# Interface mutations in a minibinder against a BrnT family toxin

The target is a BrnT family toxin from *Francisella*.

Target sequence: MLEFEWDNKKNKSNIEKHKLPFELAKYVFECGNFERYIDDKKQYNETRYIGFGELENILFCVSYTIRKNKIRIISFRRARQKELDKVRAKK

Starting binder sequence: NKENKEVVKNIIKVILNMIKKADKMDDDDFEILRVLLKILRRLLKDMGVSDEEIIRILRKIAKIAEKEKNPDENFRKFRRILRKIIRELRQ

Here is the predicted structure of the unmutated complex.
Amino acid sequence: MLEFEWDNKKNKSNIEKHKLPFELAKYVFECGNFERYIDDKKQYNETRYIGFGELENILFCVSYTIRKNKIRIISFRRARQKELDKVRAKK
Amino acid sequence: NKENKEVVKNIIKVILNMIKKADKMDDDDFEILRVLLKILRRLLKDMGVSDEEIIRILRKIAKIAEKEKNPDENFRKFRRILRKIIRELRQ
Repeated sequence: MLEFEWDNKKNKSNIEKHKLPFELAKYVFECGNFERYIDDKKQYNETRYIGFGELENILFCVSYTIRKNKIRIISFRRARQKELDKVRAKK
Repeated sequence: NKENKEVVKNIIKVILNMIKKADKMDDDDFEILRVLLKILRRLLKDMGVSDEEIIRILRKIAKIAEKEKNPDENFRKFRRILRKIIRELRQ
């Protein structure tokens, strides 16, 4: 069972901005088409990931880190197919 | 379980807040609303809530939406989404 954590202020901000509570991010990780990539944008000190998955025919992405075997959610939003295509192409 | 009940409360809170601001919603927001409603339905089913009770919950949300705004294009979109989700439960 995946364990999740987050900053409550970031969750509230994400709800205001994207209408998506972090509590729902688990469904993206559990979908059959989940794809994980390293976010190679400049970041401080720890690896950040971006995961993509479909819920109800809508593409979403979750930005996260991993700390002590927990998934720390940073953001959760709708994604466009072009974003996934770009990440796939960089491999 | 207790975790699912908390998630349900958060989803309903987000849905109701979106309804209060329905005049500010764009097409992307309505797609998110549809996803939230479908996840709410799934969670309630997973918690053992009967289809009839789920329909009552969805109709209660629709009634709250009707009272928040005069009927307009955004309310019609919301009502159409809810009717489709309810119809799927009766299949």

All structures and binding effects described here are model predictions, not experimental findings.

## Helix 2 and its flanking contacts

Variant 1 takes the starting binder as its template and mutates valine 35 to alanine, leucine 36 to aspartate, lysine 38 to methionine and leucine 43 to alanine. With these in place, the binder is predicted to bind far more loosely. Ala35 offers less hydrophobic surface to target Ile58 and Phe60, Asp36 brings charge near target Leu20, and Met38 loses the salt bridge to target Glu56. Any of these may contribute.

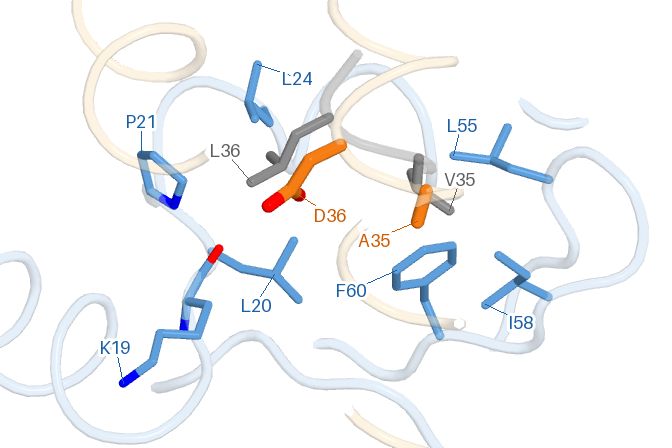
Valine 35 to alanine and leucine 36 to aspartate near target Leu20, Ile58 and Phe60, with old side chains gray, new ones orange and target residues blue. Here and below, any dashes link polar atoms that lie close in one sampled model; the text counts only contacts that most of the models share.

In variant 2, mutating methionine 18 to isoleucine, aspartate 28 to asparagine, glutamate 31 to phenylalanine and lysine 38 to aspartate greatly weakens predicted binding. No reliable complex emerges. Plausibly, neutral Asn28 forfeits the salt bridges to target Arg78 and Arg80, while Asp38 repels target Glu56.

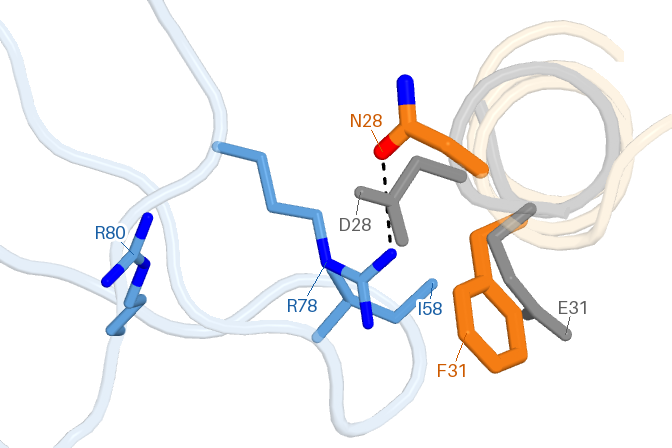
Glutamate 31 to phenylalanine and aspartate 28 to asparagine, with target Ile58, Arg78 and Arg80.

Variant 3, bearing glutamate 6 to arginine, leucine 36 to methionine, isoleucine 39 to methionine and aspartate 46 to glutamate, is predicted to outperform the template and replaces it. Met36 rests against target Leu20 and Leu24, which leucine only grazed. Met39 keeps target Leu24 and Tyr27 and adds Leu55. Unlike the shorter aspartate, Glu46 forms a salt bridge with target Lys26 and a hydrogen bond with target Tyr27, despite approaching the target's like-charged Glu30. Arg6 makes no lasting contact, so longer reach at the other positions is the likelier explanation.

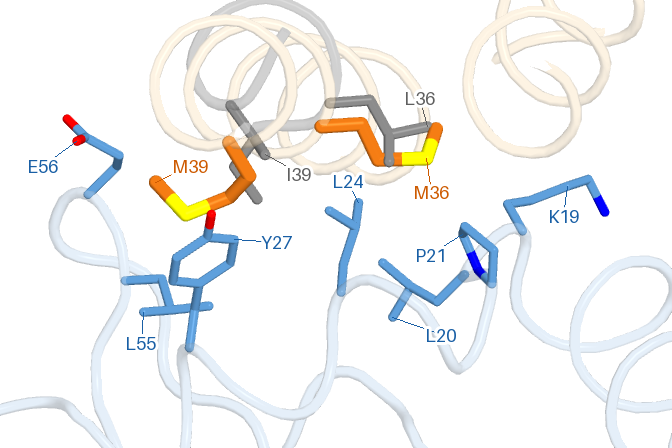
Isoleucine 39 to methionine and leucine 36 to methionine, with target Leu20, Leu24, Tyr27 and Leu55.

Once variant 4 changes arginine 6 to glutamine, arginine 42 to lysine, leucine 43 to tyrosine and glutamate 46 to serine, the binder is expected to bind more loosely. Ser46 releases target Lys26 and Tyr27, and Lys42 lacks arginine's salt bridge to target Glu30. New packing of Tyr43 against target Lys26 apparently cannot compensate.

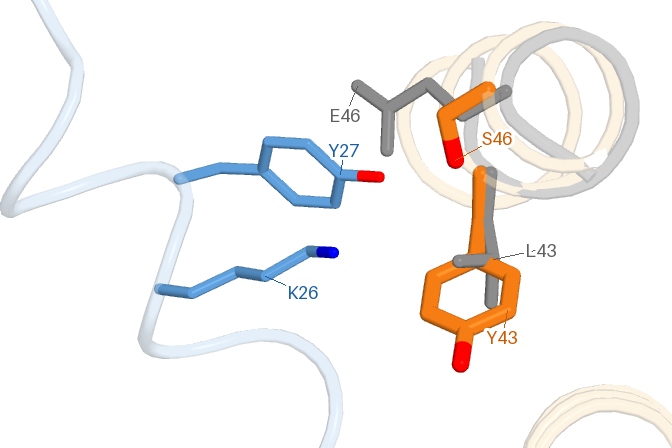
Leucine 43 to tyrosine and glutamate 46 to serine, with target Lys26 and Tyr27.

In variant 5, mutating valine 7 to asparagine, isoleucine 32 to aspartate, valine 35 to aspartate and arginine 42 to isoleucine sharply weakens modelled binding. The binder cannot be placed with confidence. In the template, Ile32 meets target Leu20 and Val35 meets target Leu55, Ile58 and Phe60, nonpolar surfaces that probably cannot repay the cost of stripping water from aspartate.

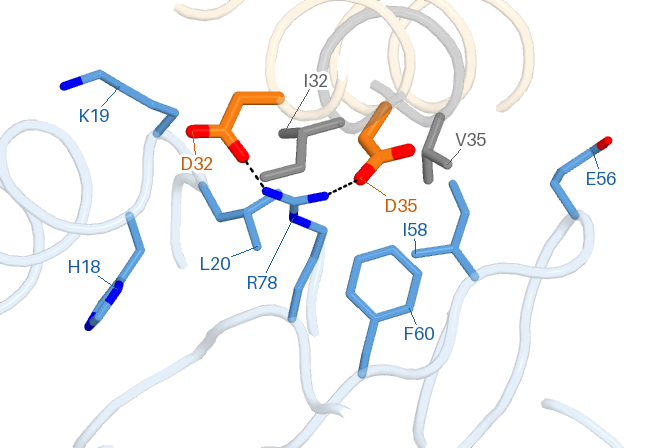
Valine 35 to aspartate and isoleucine 32 to aspartate, with target Leu20, Ile58 and Phe60.

Variant 6, bearing methionine 39 to histidine and leucine 43 to lysine, is predicted to fall far below the template. The more polar His39 retains target Tyr27 but loses Leu24 and Leu55. Lys43 sits near target Lys26, suggesting repulsion on top of poorer packing.

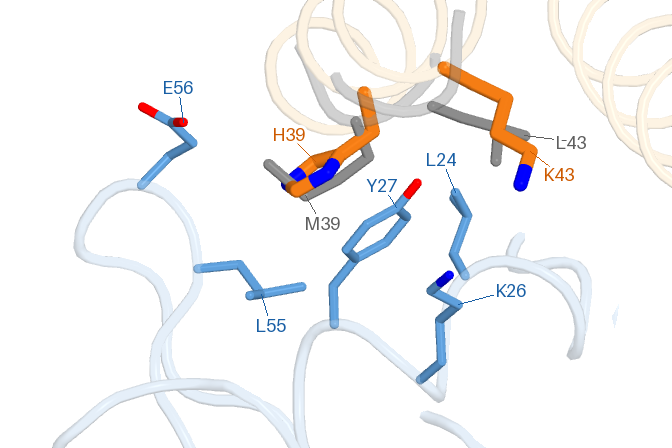
Methionine 39 to histidine and leucine 43 to lysine, with target Leu24, Lys26, Tyr27 and Leu55.

Once variant 7 changes asparagine 10 to phenylalanine, isoleucine 11 to valine, isoleucine 32 to tyrosine and arginine 42 to isoleucine, predicted binding is much looser. There is no dependable structure to explain why, although Phe10 cannot reproduce asparagine's hydrogen bond to target Glu23, nor Ile42 the salt bridge to target Glu30.

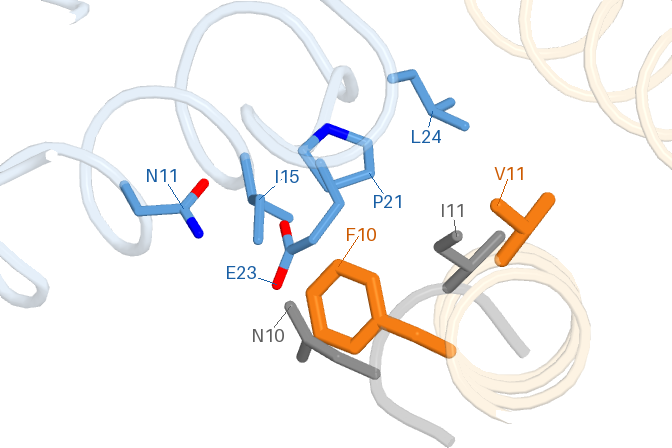
Asparagine 10 to phenylalanine and isoleucine 11 to valine, with target Pro21, Glu23 and Leu24.

In variant 8, mutating arginine 34 to lysine and methionine 39 to lysine greatly weakens computed binding. Lys34 drops the hydrogen bond to the backbone of target Glu56. Lys39, like histidine, keeps only target Tyr27, suggesting that the target's Leu24 and Leu55 need a nonpolar partner.

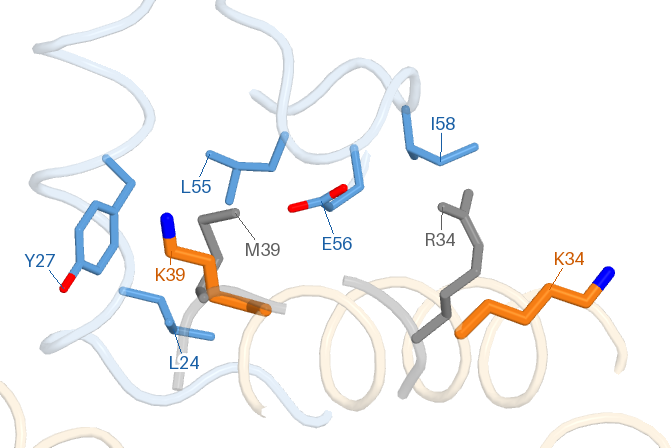
Methionine 39 to lysine and arginine 34 to lysine, with target Leu24, Tyr27, Leu55 and Glu56.

Variant 9, bearing isoleucine 32 to threonine, arginine 34 to tryptophan, lysine 38 to leucine and glutamate 46 to asparagine, is predicted to underperform the template by a wide margin. Thr32 still meets target Leu20, and Trp34 lies against target Glu56 and Ile58. However, Leu38 and Asn46 give up the salt bridges to target Glu56 and Lys26, respectively, which may outweigh that packing.

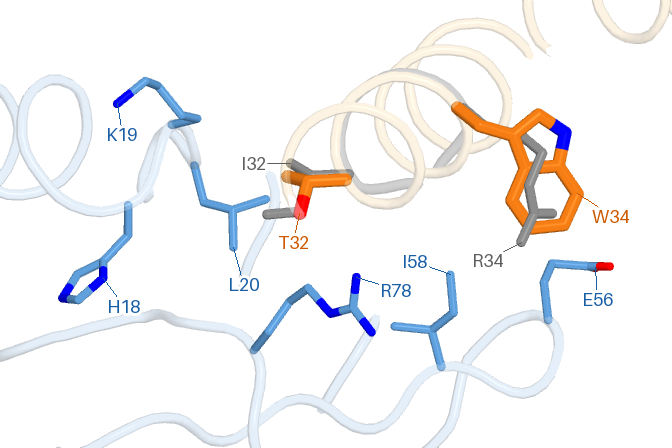
Isoleucine 32 to threonine and arginine 34 to tryptophan, with target Leu20, Glu56 and Ile58.

Once variant 10 changes aspartate 29 to tryptophan and glutamate 46 to phenylalanine, the binder is expected to bind far more loosely. Neither aromatic side chain settles on the target. Asp29 only brushed target Lys19, so losing the bonds from Glu46 to target Lys26 and Tyr27 may matter more.

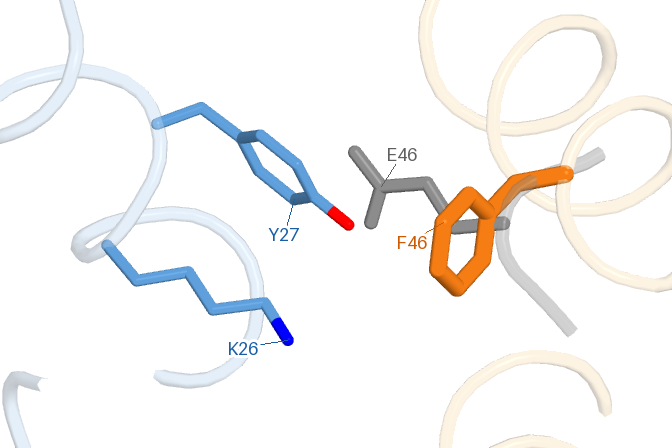
Glutamate 46 to phenylalanine, with target Lys26 and Tyr27.

## Helix 1 and the adjoining face of helix 2

In variant 11, mutating isoleucine 11 to leucine and isoleucine 32 to aspartate strongly weakens predicted binding. Leu11 keeps target Leu24 but shifts from Glu23 to Pro21, and binder Asn10 loses its hydrogen bond to target Glu23. Asp32 leaves target Leu20 for a salt bridge with target Arg78, possibly a poor exchange for hydrophobic packing.

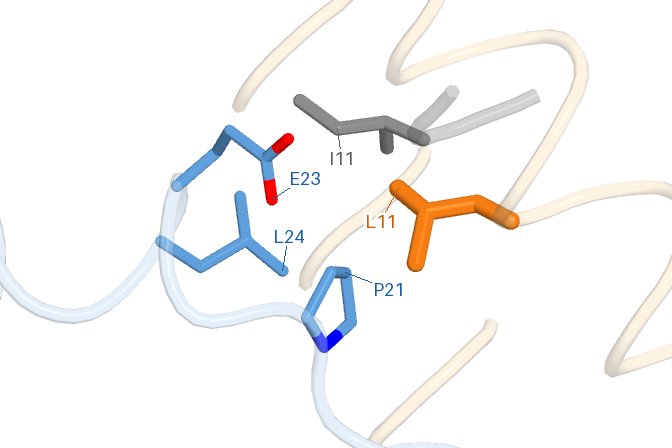
Isoleucine 11 to leucine, with target Pro21, Glu23 and Leu24.

Variant 12, bearing valine 7 to alanine, isoleucine 11 to valine, valine 14 to isoleucine and valine 35 to glutamate, is predicted to perform far worse than the template. The helix 1 positions keep most of their partners. Glu35 is the likelier cause, since it loses target Leu55 and Phe60 and puts negative charge beside target Glu56.

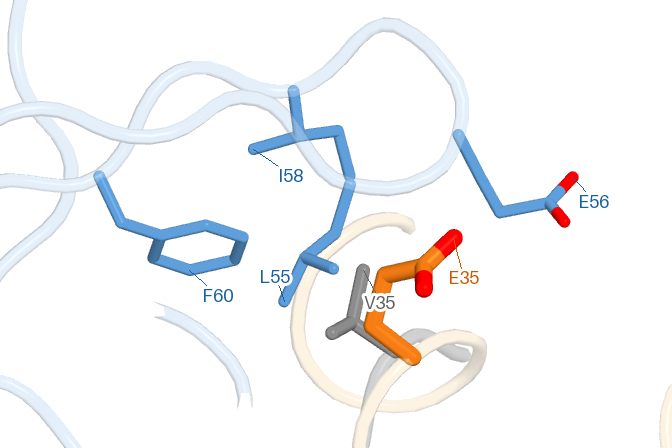
Valine 35 to glutamate, with target Leu55, Glu56, Ile58 and Phe60.

Once variant 13 changes asparagine 4 to lysine and asparagine 10 to alanine, the binder is predicted to bind more tightly and becomes the template. Ala10 gives up the hydrogen bond to target Glu23 but fits against both that residue and target Pro21. Lys4 only skims target Tyr27, while binder Val7 gains target Leu24 and Tyr27. Helix 1 may seat more favorably, although its Ile11 loses packing, and neither mutation is tested alone.

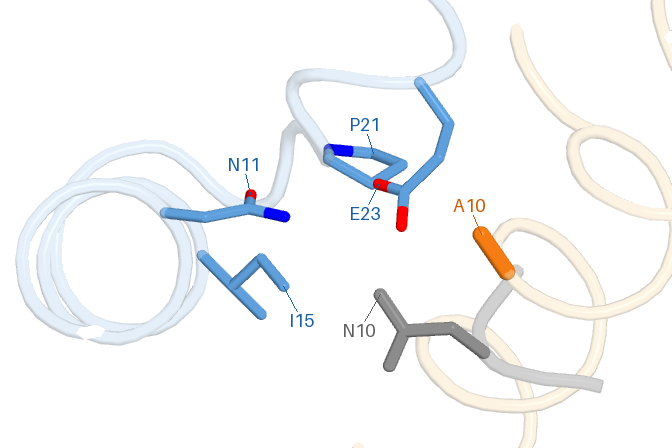
Asparagine 10 to alanine, with target Ile15, Pro21 and Glu23.

In variant 14, mutating alanine 10 to asparagine, valine 14 to isoleucine, methionine 39 to valine and isoleucine 54 to leucine greatly weakens modelled binding. Asn10 regains its hydrogen bond but leaves target Pro21, and binder Val7 loses target Leu24 and Tyr27, suggesting that packing matters more here. Ile14 loses target Lys19, Val39 loses target Glu56, and Leu54 stays off the interface.

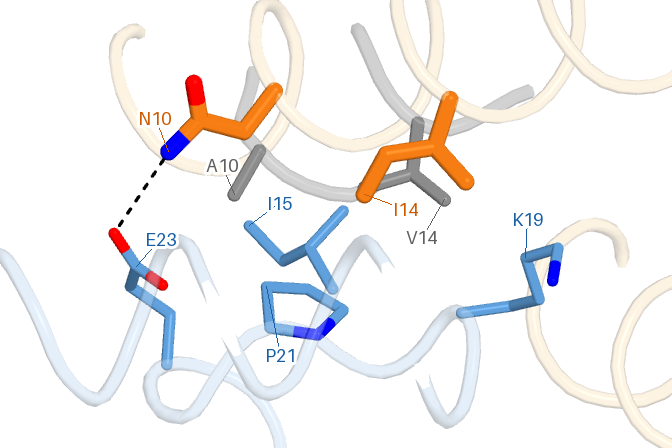
Valine 14 to isoleucine and alanine 10 to asparagine, with target Ile15, Lys19, Pro21 and Glu23.

Variant 15, bearing glutamate 3 to aspartate, valine 7 to lysine, valine 14 to leucine and leucine 43 to lysine, is predicted to trail far behind the template. Asp3 loses a salt bridge to target Lys26, and Leu14 loses target Lys19. Both new lysines pair with target Glu23 but abandon target Tyr27, and Lys43 again approaches target Lys26. The added salt bridges seem unable to offset these costs.

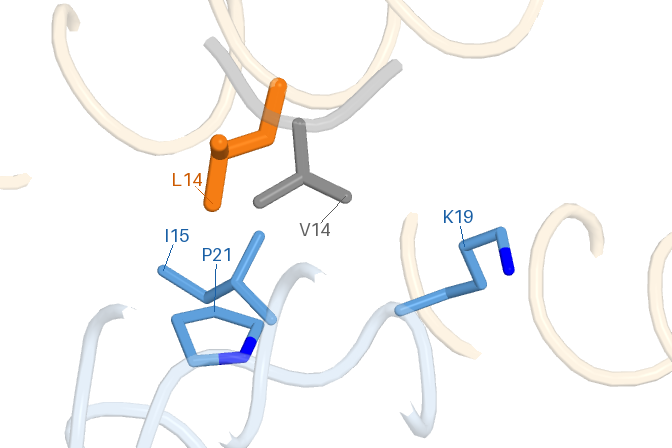
Valine 14 to leucine, with target Ile15, Lys19 and Pro21.

Once variant 16 changes valine 14 to threonine and lysine 84 to glutamate, the binder is expected to bind about as before, and the template stands. Thr14 loses target Ile15 but keeps Lys19 and Pro21, perhaps because it shares valine's shape. Binder position 84 has no stable target contact either way.

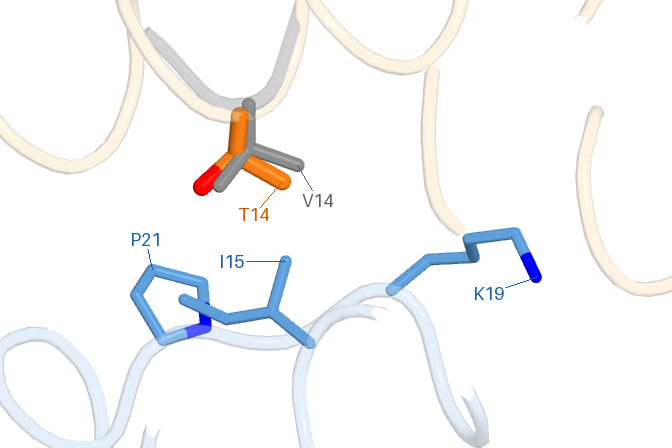
Valine 14 to threonine, with target Ile15, Lys19 and Pro21.

In variant 17, mutating isoleucine 11 to histidine, valine 35 to phenylalanine, methionine 36 to tryptophan and leucine 43 to serine severely weakens predicted binding. Phe35 keeps valine's partners, and His11 and Trp36 both engage target Leu24, but Ser43 nearly leaves target Tyr27. Binder Val7 loses target Glu23 and Leu24, and binder Ala10 loses target Pro21, so the added bulk may displace helix 1.

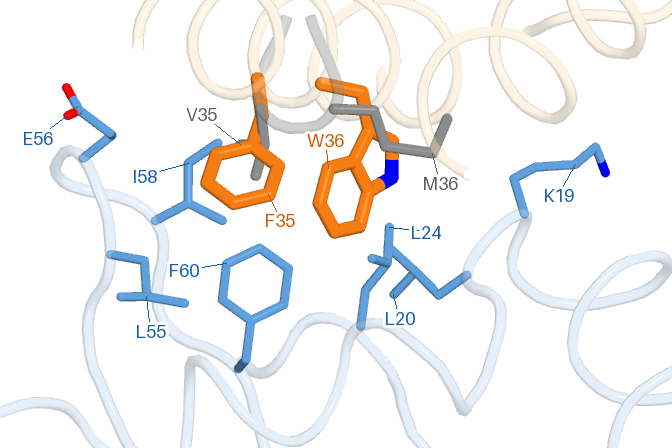
Valine 35 to phenylalanine and methionine 36 to tryptophan, with target Leu20, Leu24, Ile58 and Phe60.

## The whole interface

The best predicted design is variant 13, which differs from the starting binder by Lys4, Arg6, Ala10, Met36, Met39 and Glu46. Its interface is modelled with confidence.

Final binder sequence: NKEKKRVVKAIIKVILNMIKKADKMDDDDFEILRVMLKMLRRLLKEMGVSDEEIIRILRKIAKIAEKEKNPDENFRKFRRILRKIIRELRQ

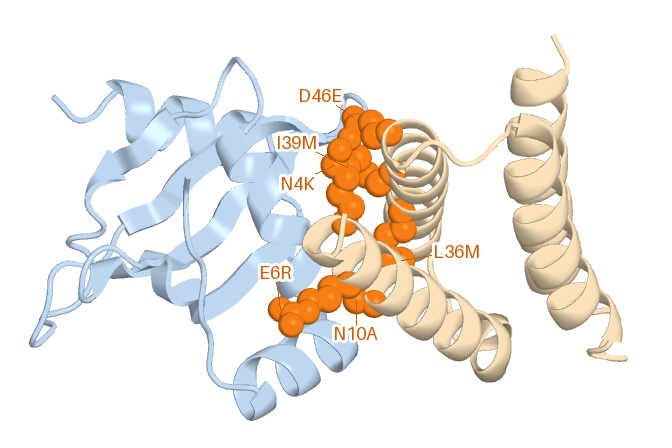
The final complex, with the target pale blue, the binder pale orange and side chains that differ from the start as orange spheres.

Because mutations come in groups, preferences at single positions are inferences. On helix 2, the predictions favor nonpolar side chains: Ile32 against target Leu20, Val35 against target Leu55, Ile58 and Phe60, Met39 against target Leu24 and Tyr27, and Leu43 against target Tyr27. On helix 1, they favor compact ones, with Val7, Ala10 and valine or threonine at 14 lining the target from Lys19 to Tyr27.

At the rim, they favor complementary charges: Asp28 for target Arg78 and Arg80, Asp29 for target Lys19, Glu3 for target Lys26, and Lys38 near target Glu56. Met36 and Glu46 also belong to the favored set, though their contacts are less evident in the final model. The predictions disfavor charged or polar residues at binder positions 32, 35 and 39, lysine at 43, several bulky rings crowded into the center, and polar bonds gained at the expense of packing.